Scientist: The target is an SCP2 domain-containing protein from Phaeocystis antarctica.

Target sequence: MSVATFESIQVALSADSKLGTKVGGSLQFVLTGGQGGDSTWVVDCKQAKVSRGAGKADCTVTLSEENFLALASGKLQGMQAFMAGKMKVKGNMMLAQKFGALAGPGAPKSKL

Starting minibinder: SDPEEEFRRFEEGFYEFMEFLEELRKEADDDDDDLREFYREMKREFRREFLRYFRYFRRSGIDVREIWREFERFMRR

Predicted starting complex, target first:
């Protein structure tokens, strides 16, 4: 579920080095309300590395696992989640918004 | 009530995002074409989502006059 989404983000970052460079920093995701409790992931866009577990990051993005999966499936849009208070950002807001637009769950992946 | 609490959360996000857009605009003024395009895209999305929530809150009976004035002022200059 959320693991598959983070794997997709890893694949996208590995396939296009420009995505990581444009975002230019690292994010820590805290997903709440999952079956095993809360889970934490670090997405280091400069190194194009997605890791499970807590770590150093330029910002922390907190949202429920349900809302994270809704973003990934397109049922929820990033701006919608942020404006409704379903996603909270602490730290570098610019980096968080760049990630959401370029490489985040539900980011446009149009190829054709 | 639920609509009033929802509006308070929306207001918080609205002002936070306006601050982000102001920072982005300042960075985009330094001859970065990619940042200018990103700014235009984010402003377009902001406008779209603001109007969506604005209509919802107005239908819910919330006094939206002040946030409308803030939005208009921001979107114009």
């Amino acid at each position: 579920m959320s693991v598959a989404t983070f794997e997709s983000i890893q694949v996208a970052l590995s396939a296009d080095s420009k995505l990581g460079t444009k975002v230019g920093g690292s994010l820590q995701f805290v997903l709440t309300g999952g079956q095993g409790g809360d889970s934490t992931w670090v997405v280091d866009c400069k190194q194009a590395k997605v890791s499970r577990g807590a770590g150093k990051a330029d910002c922390t993005v907190t949202l429920s696992e349900e809302n994270f999966l809704a973003l990934a499936s397109g049922k929820l849009q990033g701006m919608q989640a942020f404006m409704a208070g379903k996603m909270k950002v602490k730290g570098n807001m610019m980096l968080a918004q760049k990630f959401g637009a370029l490489a985040g769950p539900g980011a446009p992946k149009s190829k054709l | 009530s639920d609509p009033e609490e929802e509006f308070r959360r929306f207001e918080e996000g609205f002002y936070e995002f306006m601050e982000f857009l102001e920072e982005l605009r300042k960075e985009a003024d330094d001859d970065d074409d990619d940042l200018r395009e990103f700014y235009r895209e984010m402003k377009r999305e902001f406008r779209r989502e603001f109007l969506r929530y604005f209509r919802y809150f107005r239908r819910s009976g919330i006094d939206v006059r002040e946030i409308w004035r803030e939005f208009e002022r921001f979107m114009r200059r």

Colleague: All structures and binding outcomes here come from computation, not from experimental measurement.

Scientist: What does Y53V, in the binder's second helix, do?

Colleague: Predicted affinity rises. The tyrosine hydrogen-bonds to the backbone of target Q80 and rests against target M83, whereas valine makes no lasting contact with the target. Losing contacts doesn't explain a gain, though the bulky ring may be an awkward fit here. V53 is carried forward in the best design so far.

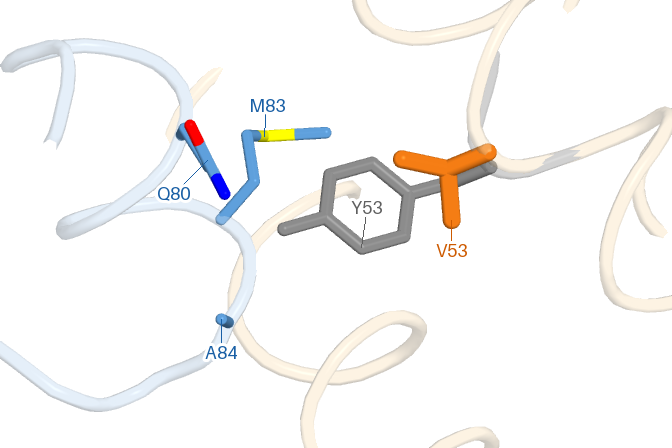
Y53V beside target Q80, M83 and A84, with the old side chain gray, the new one orange and target residues blue. Only one of the repeated predictions is pictured each time, with dashes for its possible hydrogen bonds; the description keeps to bonds found in a majority of the models.

Scientist: What about G13V+E49K, one in each helix?

Colleague: Predicted affinity falls sharply, and the binder can't be placed reliably. Before the change, G13 grazes target F82 and M83, while E49 lies against target M79, Q80 and M83. A branched valine could crowd the first spot, and lysine reverses the charge at the second, but their effects can't be separated.

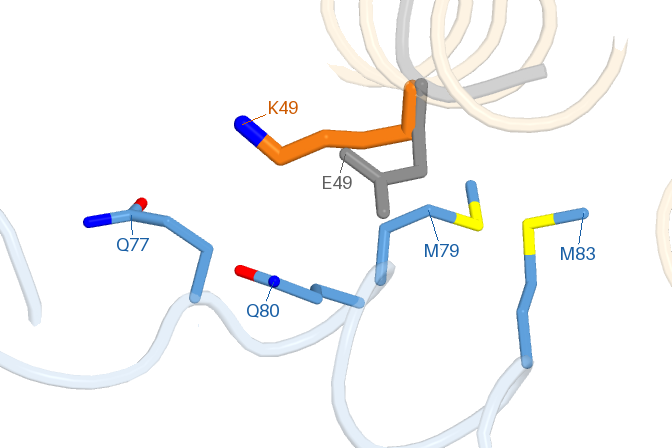
E49K with target Q77, M79, Q80 and M83.

Scientist: And R52Q, in the second helix?

Colleague: It comes out far behind in the prediction. Arginine only brushes target Q80, and the shorter, neutral glutamine has no consistent contact. Arginine's reach or charge may matter, but so faint a contact doesn't account for so large a loss.

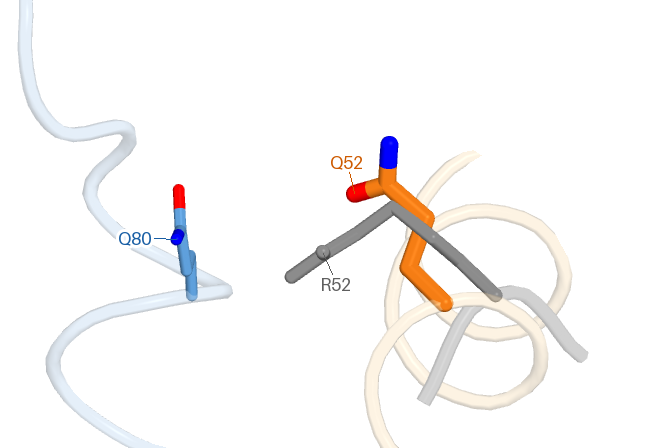
R52Q near target Q80.

Scientist: How does F46Y fare in that same helix?

Colleague: Predicted affinity is much lower. Phenylalanine sits against target M83, and tyrosine touches both M79 and M83. Binder M42 picks up target Q97 and binder E45 settles against M79, but in the first helix F14 loses M83 and F17 loses Q97. My inference is that a polar hydroxyl is unwelcome among these methionines and disturbs the surrounding packing.

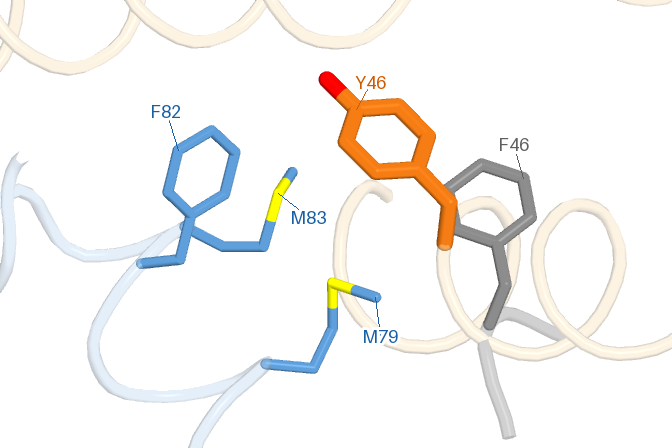
F46Y with target M79, F82 and M83.

Scientist: What happens with F17L+E49R?

Colleague: The variant drops far behind in the prediction, with no trustworthy bound arrangement. F17, in the first helix, normally spans target M79, F82 and Q97. Leucine stays hydrophobic but lacks that broad, flat face, while arginine puts a long positive side chain where E49 meets target M79, Q80 and M83. Either could be responsible.

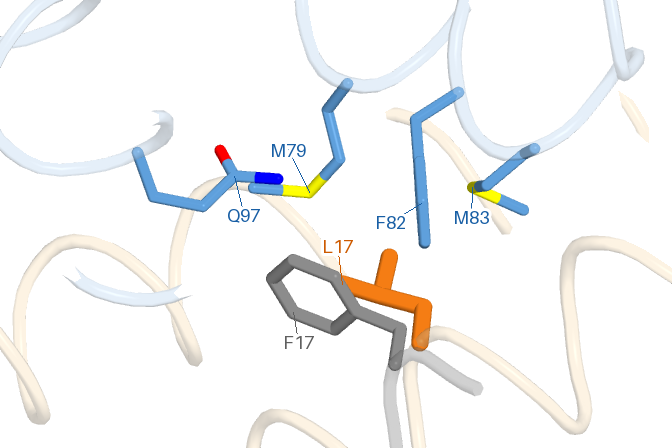
F17L with target M79, F82, M83 and Q97.

Scientist: What does E49A do by itself?

Colleague: Predicted affinity falls a long way. Of glutamate's contacts with target M79, Q80 and M83, alanine keeps only M79. Binder E12 also loses its salt bridge to target K88, and binder F14 comes off M83. In this design, glutamate's longer side chain seems to help seat the binder.

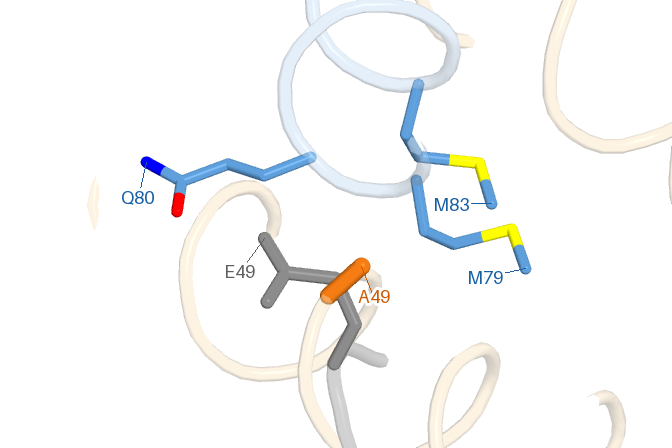
E49A beside target M79, Q80 and M83.

Scientist: And E45T, one helical turn earlier?

Colleague: Predicted affinity is far lower. Glutamate just skims target M79, and threonine actually sits more firmly against it, so the contacts don't explain the result. Threonine branches close to the backbone and is a poorer helix former, which might contribute.

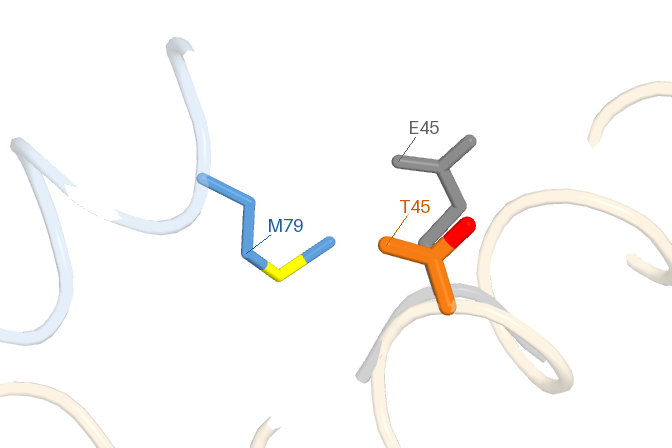
E45T next to target M79.

Scientist: How does F20A+E45R compare?

Colleague: It comes out well behind in the prediction. F20, in the first helix, covers target M93, M94 and Q97, and alanine keeps the methionines but loses Q97. R45 leans on target M79, and binder F17 gains target M93 and M94. Meanwhile, binder E12 loses its salt bridge to target K88, and binder F14 loses target M83. Removing a large ring plausibly costs buried surface, though the charge reversal could also hurt.

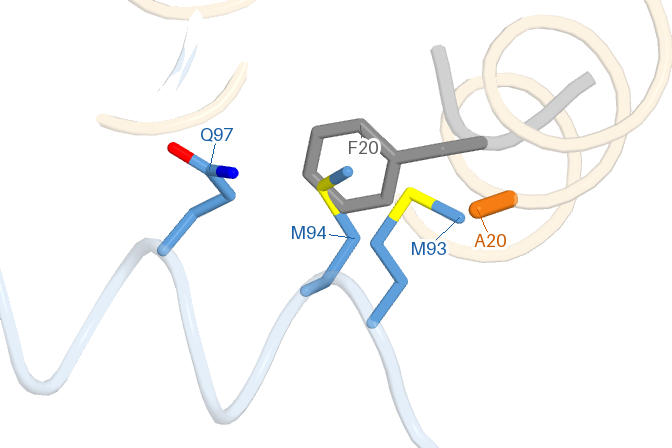
F20A with target M93, M94 and Q97.

Scientist: What about E45K+R52M, both in the second helix?

Colleague: Predicted affinity falls steeply, and the binder's position becomes uncertain. The original residues make only glancing contacts, E45 with target M79 and R52 with target Q80. One substitution reverses a charge and the other removes one, so electrostatics may be involved, but those contacts offer little explanation.

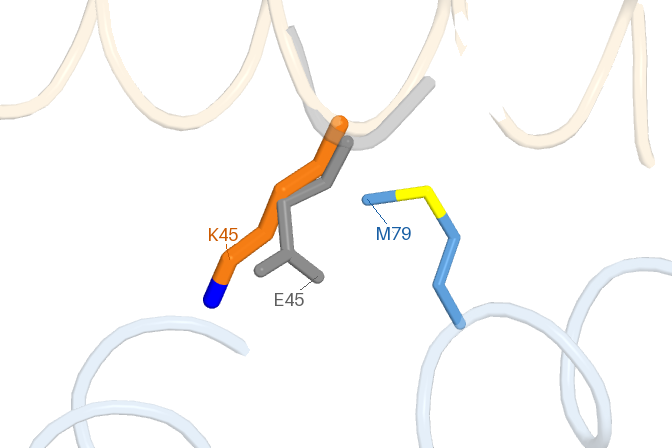
E45K near target M79.

Scientist: What does G13L do in the first helix?

Colleague: Predicted affinity is much lower. Glycine lies just within reach of target F82 and M83, whereas leucine presses on F82 and the binder shifts. Binder E27 and D32 form salt bridges to target K98 and K22, respectively, and binder F46 reaches target M79. However, the E12 bridge to target K88 goes, along with binder F14's contact with M83 and binder E16's with F82. There is probably too little room for leucine where the helix passes so close.

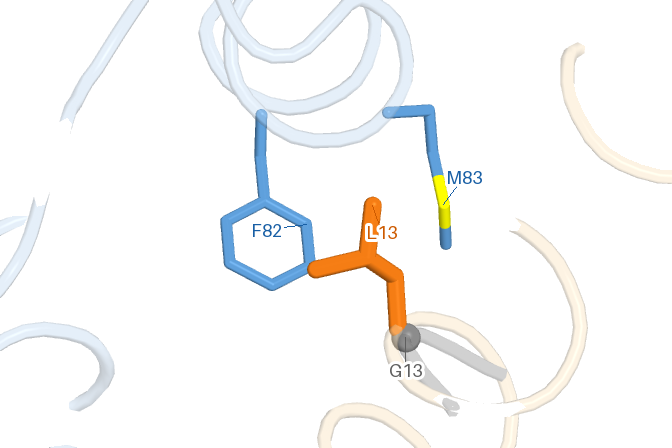
G13L with target F82 and M83, the old binder overlaid on the new pose.

Scientist: And E49G?

Colleague: This variant lands far behind in the prediction. Glycine gives up target Q80 and is left with only faint contact to M79 and M83. Binder F17 gains target M83 and binder F38 gains target M94, while binder F14 loses M83. Glycine leaves almost nothing to pack with, and its flexibility may also loosen the helix.

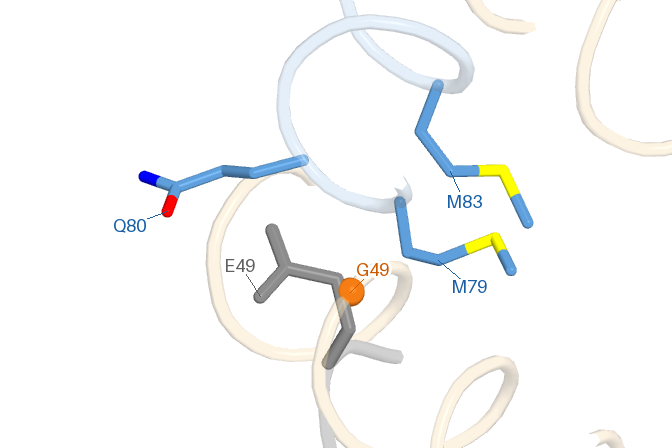
E49G beside target M79, Q80 and M83.

Scientist: What comes of F46Y+R52N?

Colleague: Predicted affinity falls substantially, and the binder docks differently. Position 46 moves from target M83 to A101, and position 52 trades a light touch on target Q80 for contact with M83. F46Y alone already brings a large predicted loss, so I can't say what asparagine adds.

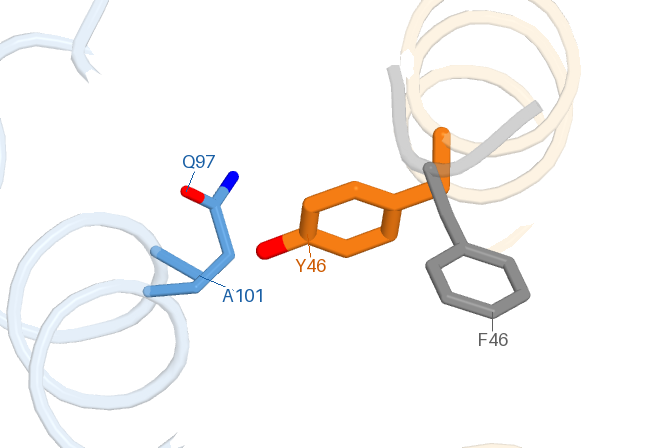
F46Y with target Q97 and A101, the old binder overlaid on the new pose.

Scientist: How about F14Y+F20H, both in the first helix?

Colleague: Predicted affinity is far lower, and no dependable binding mode emerges. Beforehand, F14 contacts target M83, and F20 lies across target M93, M94 and Q97. Both substitutions keep a ring but make it more polar, which probably suits these methionine-rich surfaces poorly. Their individual shares are unknown.

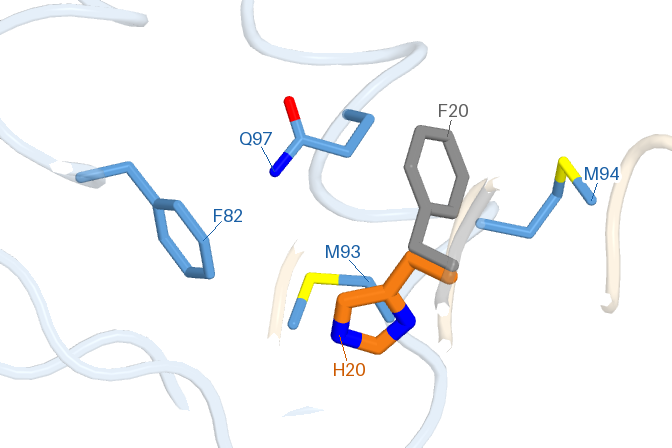
F20H with target F82, M93, M94 and Q97, the variant overlaid on the earlier design's pose.

Scientist: And F14L alone?

Colleague: It comes out behind in the prediction, though not drastically. Leucine still touches target M83, as phenylalanine does. A smaller hydrophobic side chain evidently preserves the contact, but may fill the space less well than the ring.

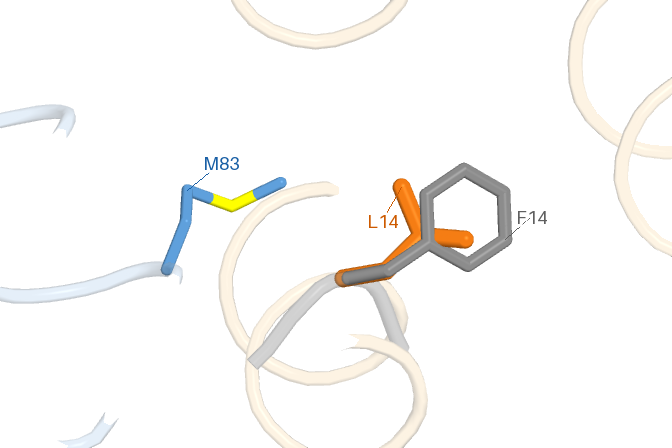
F14L beside target M83.

Scientist: What does F17W+F38E give?

Colleague: Predicted affinity falls heavily, and the modelled placement is unreliable. Tryptophan may be too large for F17's place against target M79, F82 and Q97. In the second helix, F38 lies along target Q97 and K98. Glutamate could in principle pair with that lysine, but it gives up the ring's nonpolar surface. Neither substitution can be singled out.

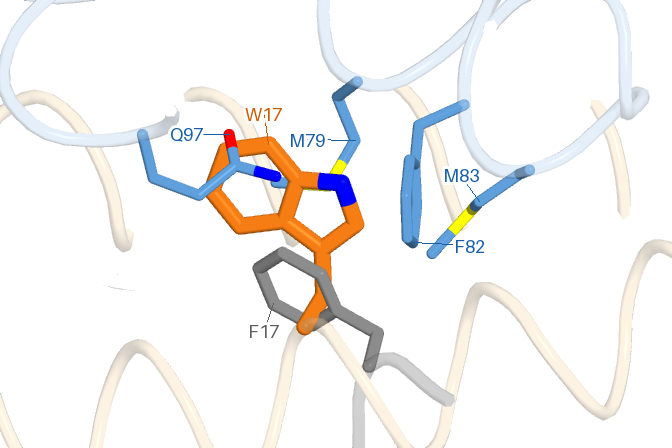
F17W with target M79, F82, M83 and Q97.

Scientist: What about the neighbouring pair E16L+F17I?

Colleague: The pair finishes far behind in the prediction, without a credible docked structure. E16 originally rests on target F82, which F17 contacts along with M79 and Q97. Leucine removes a polar tip, and isoleucine replaces a flat ring with a branched chain. Every replacement of F17 so far accompanies a large predicted loss, but always alongside another substitution.

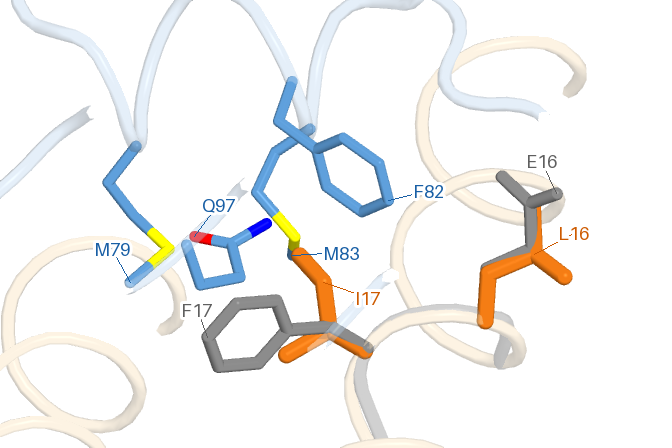
E16L+F17I with target M79, F82, M83 and Q97, the variant overlaid on the earlier design's pose.

Scientist: How does G13A+V53Q turn out?

Colleague: Predicted affinity is higher. Alanine turns glycine's marginal contact with target F82 and M83 into real packing, and glutamine lightly reaches target M83 and A84, where valine makes no lasting contact. A methyl group may fill a gap too tight for leucine, and both new residues suit a helix better than those they replace. The credit can't be divided, and both are carried forward in the best design so far.

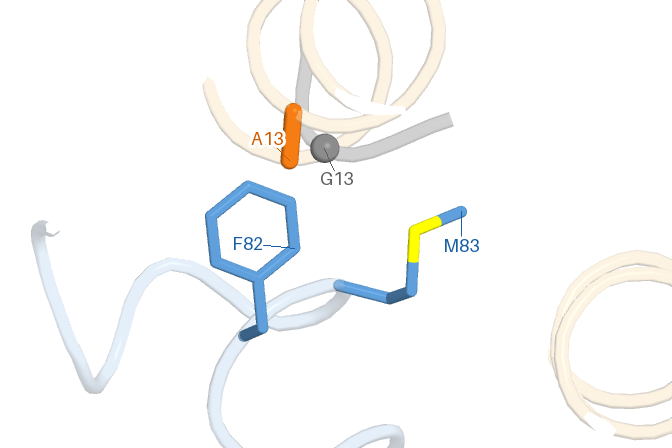
G13A beside target F82 and M83.

Scientist: What does E16Q+E49A do on that background?

Colleague: It comes out ahead in the prediction, and both substitutions are kept. Q16 retains glutamate's contacts with target F82 and M93 and adds a hydrogen bond to the backbone of target V89. Its amide can donate a hydrogen bond, which a charged glutamate cannot. A49 loses target Q80 but holds M79 and M83. Binder F17 gains target M93, and binder Q53 settles onto M83 and A84. Binder F14, L24 and F38 lose target M83, M94 and Q97, respectively.

E49A alone brings a large predicted loss on the earlier background. Q16 may outweigh that cost, or A13 and Q53 may change what position 49 needs, and these variants don't distinguish the two.

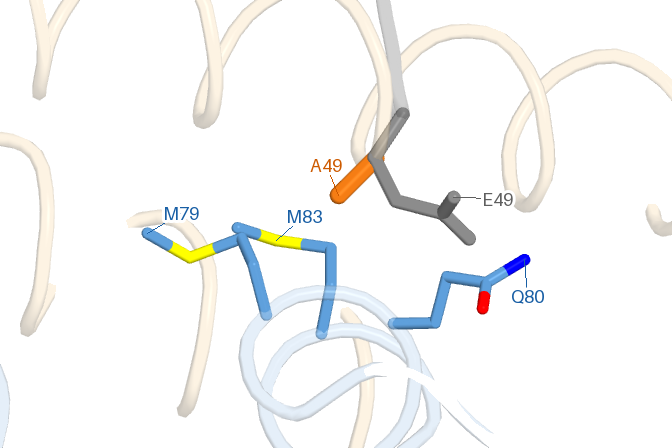
E49A with target M79, Q80 and M83.

Scientist: Which design is best overall?

Colleague: The one that differs from the start by G13A+E16Q+E49A+Y53Q. Its predicted affinity is far higher than the starting design's, and its interface is modelled with confidence.

Final sequence: SDPEEEFRRFEEAFYQFMEFLEELRKEADDDDDDLREFYREMKREFRRAFLRQFRYFRRSGIDVREIWREFERFMRR

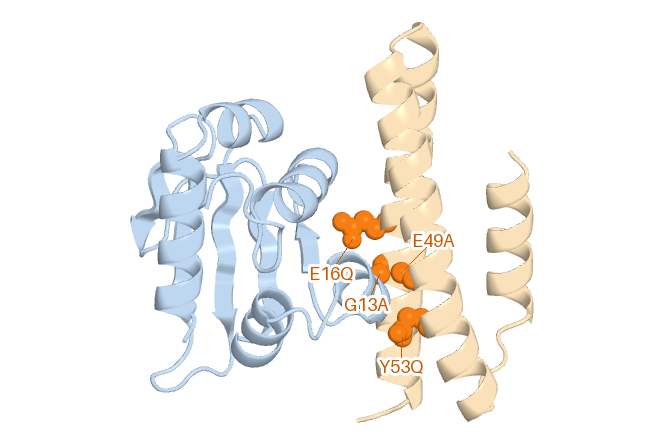
The whole final complex, with the target pale blue, the binder pale orange and side chains that differ from the start as orange spheres.

Scientist: So what does this target want from a binder?

Colleague: The predictions favor nonpolar cover for a largely helical, methionine-rich patch: target M79, F82, M83, M93 and M94, together with Q97. Binder F17 and F20 span much of it, F10 and F46 meet M83, and F38 and M42 lie against K98 and Q97, respectively. Phenylalanine is preferred to tyrosine at binder position 46 and to leucine at 14, while the case for it at 17, 20 and 38 rests on paired substitutions.

Around that core, the predictions favor a small residue such as alanine at binder position 13, glutamine at 16 to reach the backbone of target V89, and glutamine at 53 over the starting tyrosine. E45 and R52 are best retained, beside target M79 and Q80. Alanine at 49 is favored only in company with A13, Q16 and Q53.

The things to avoid, by these predictions, are bulk at 13, glycine at 49, more polar rings against the methionines, and probably positive charge at 45 or 49, though that appears only in paired substitutions. Extra contacts or salt bridges are no guarantee of higher predicted affinity when they come at the expense of the existing fit.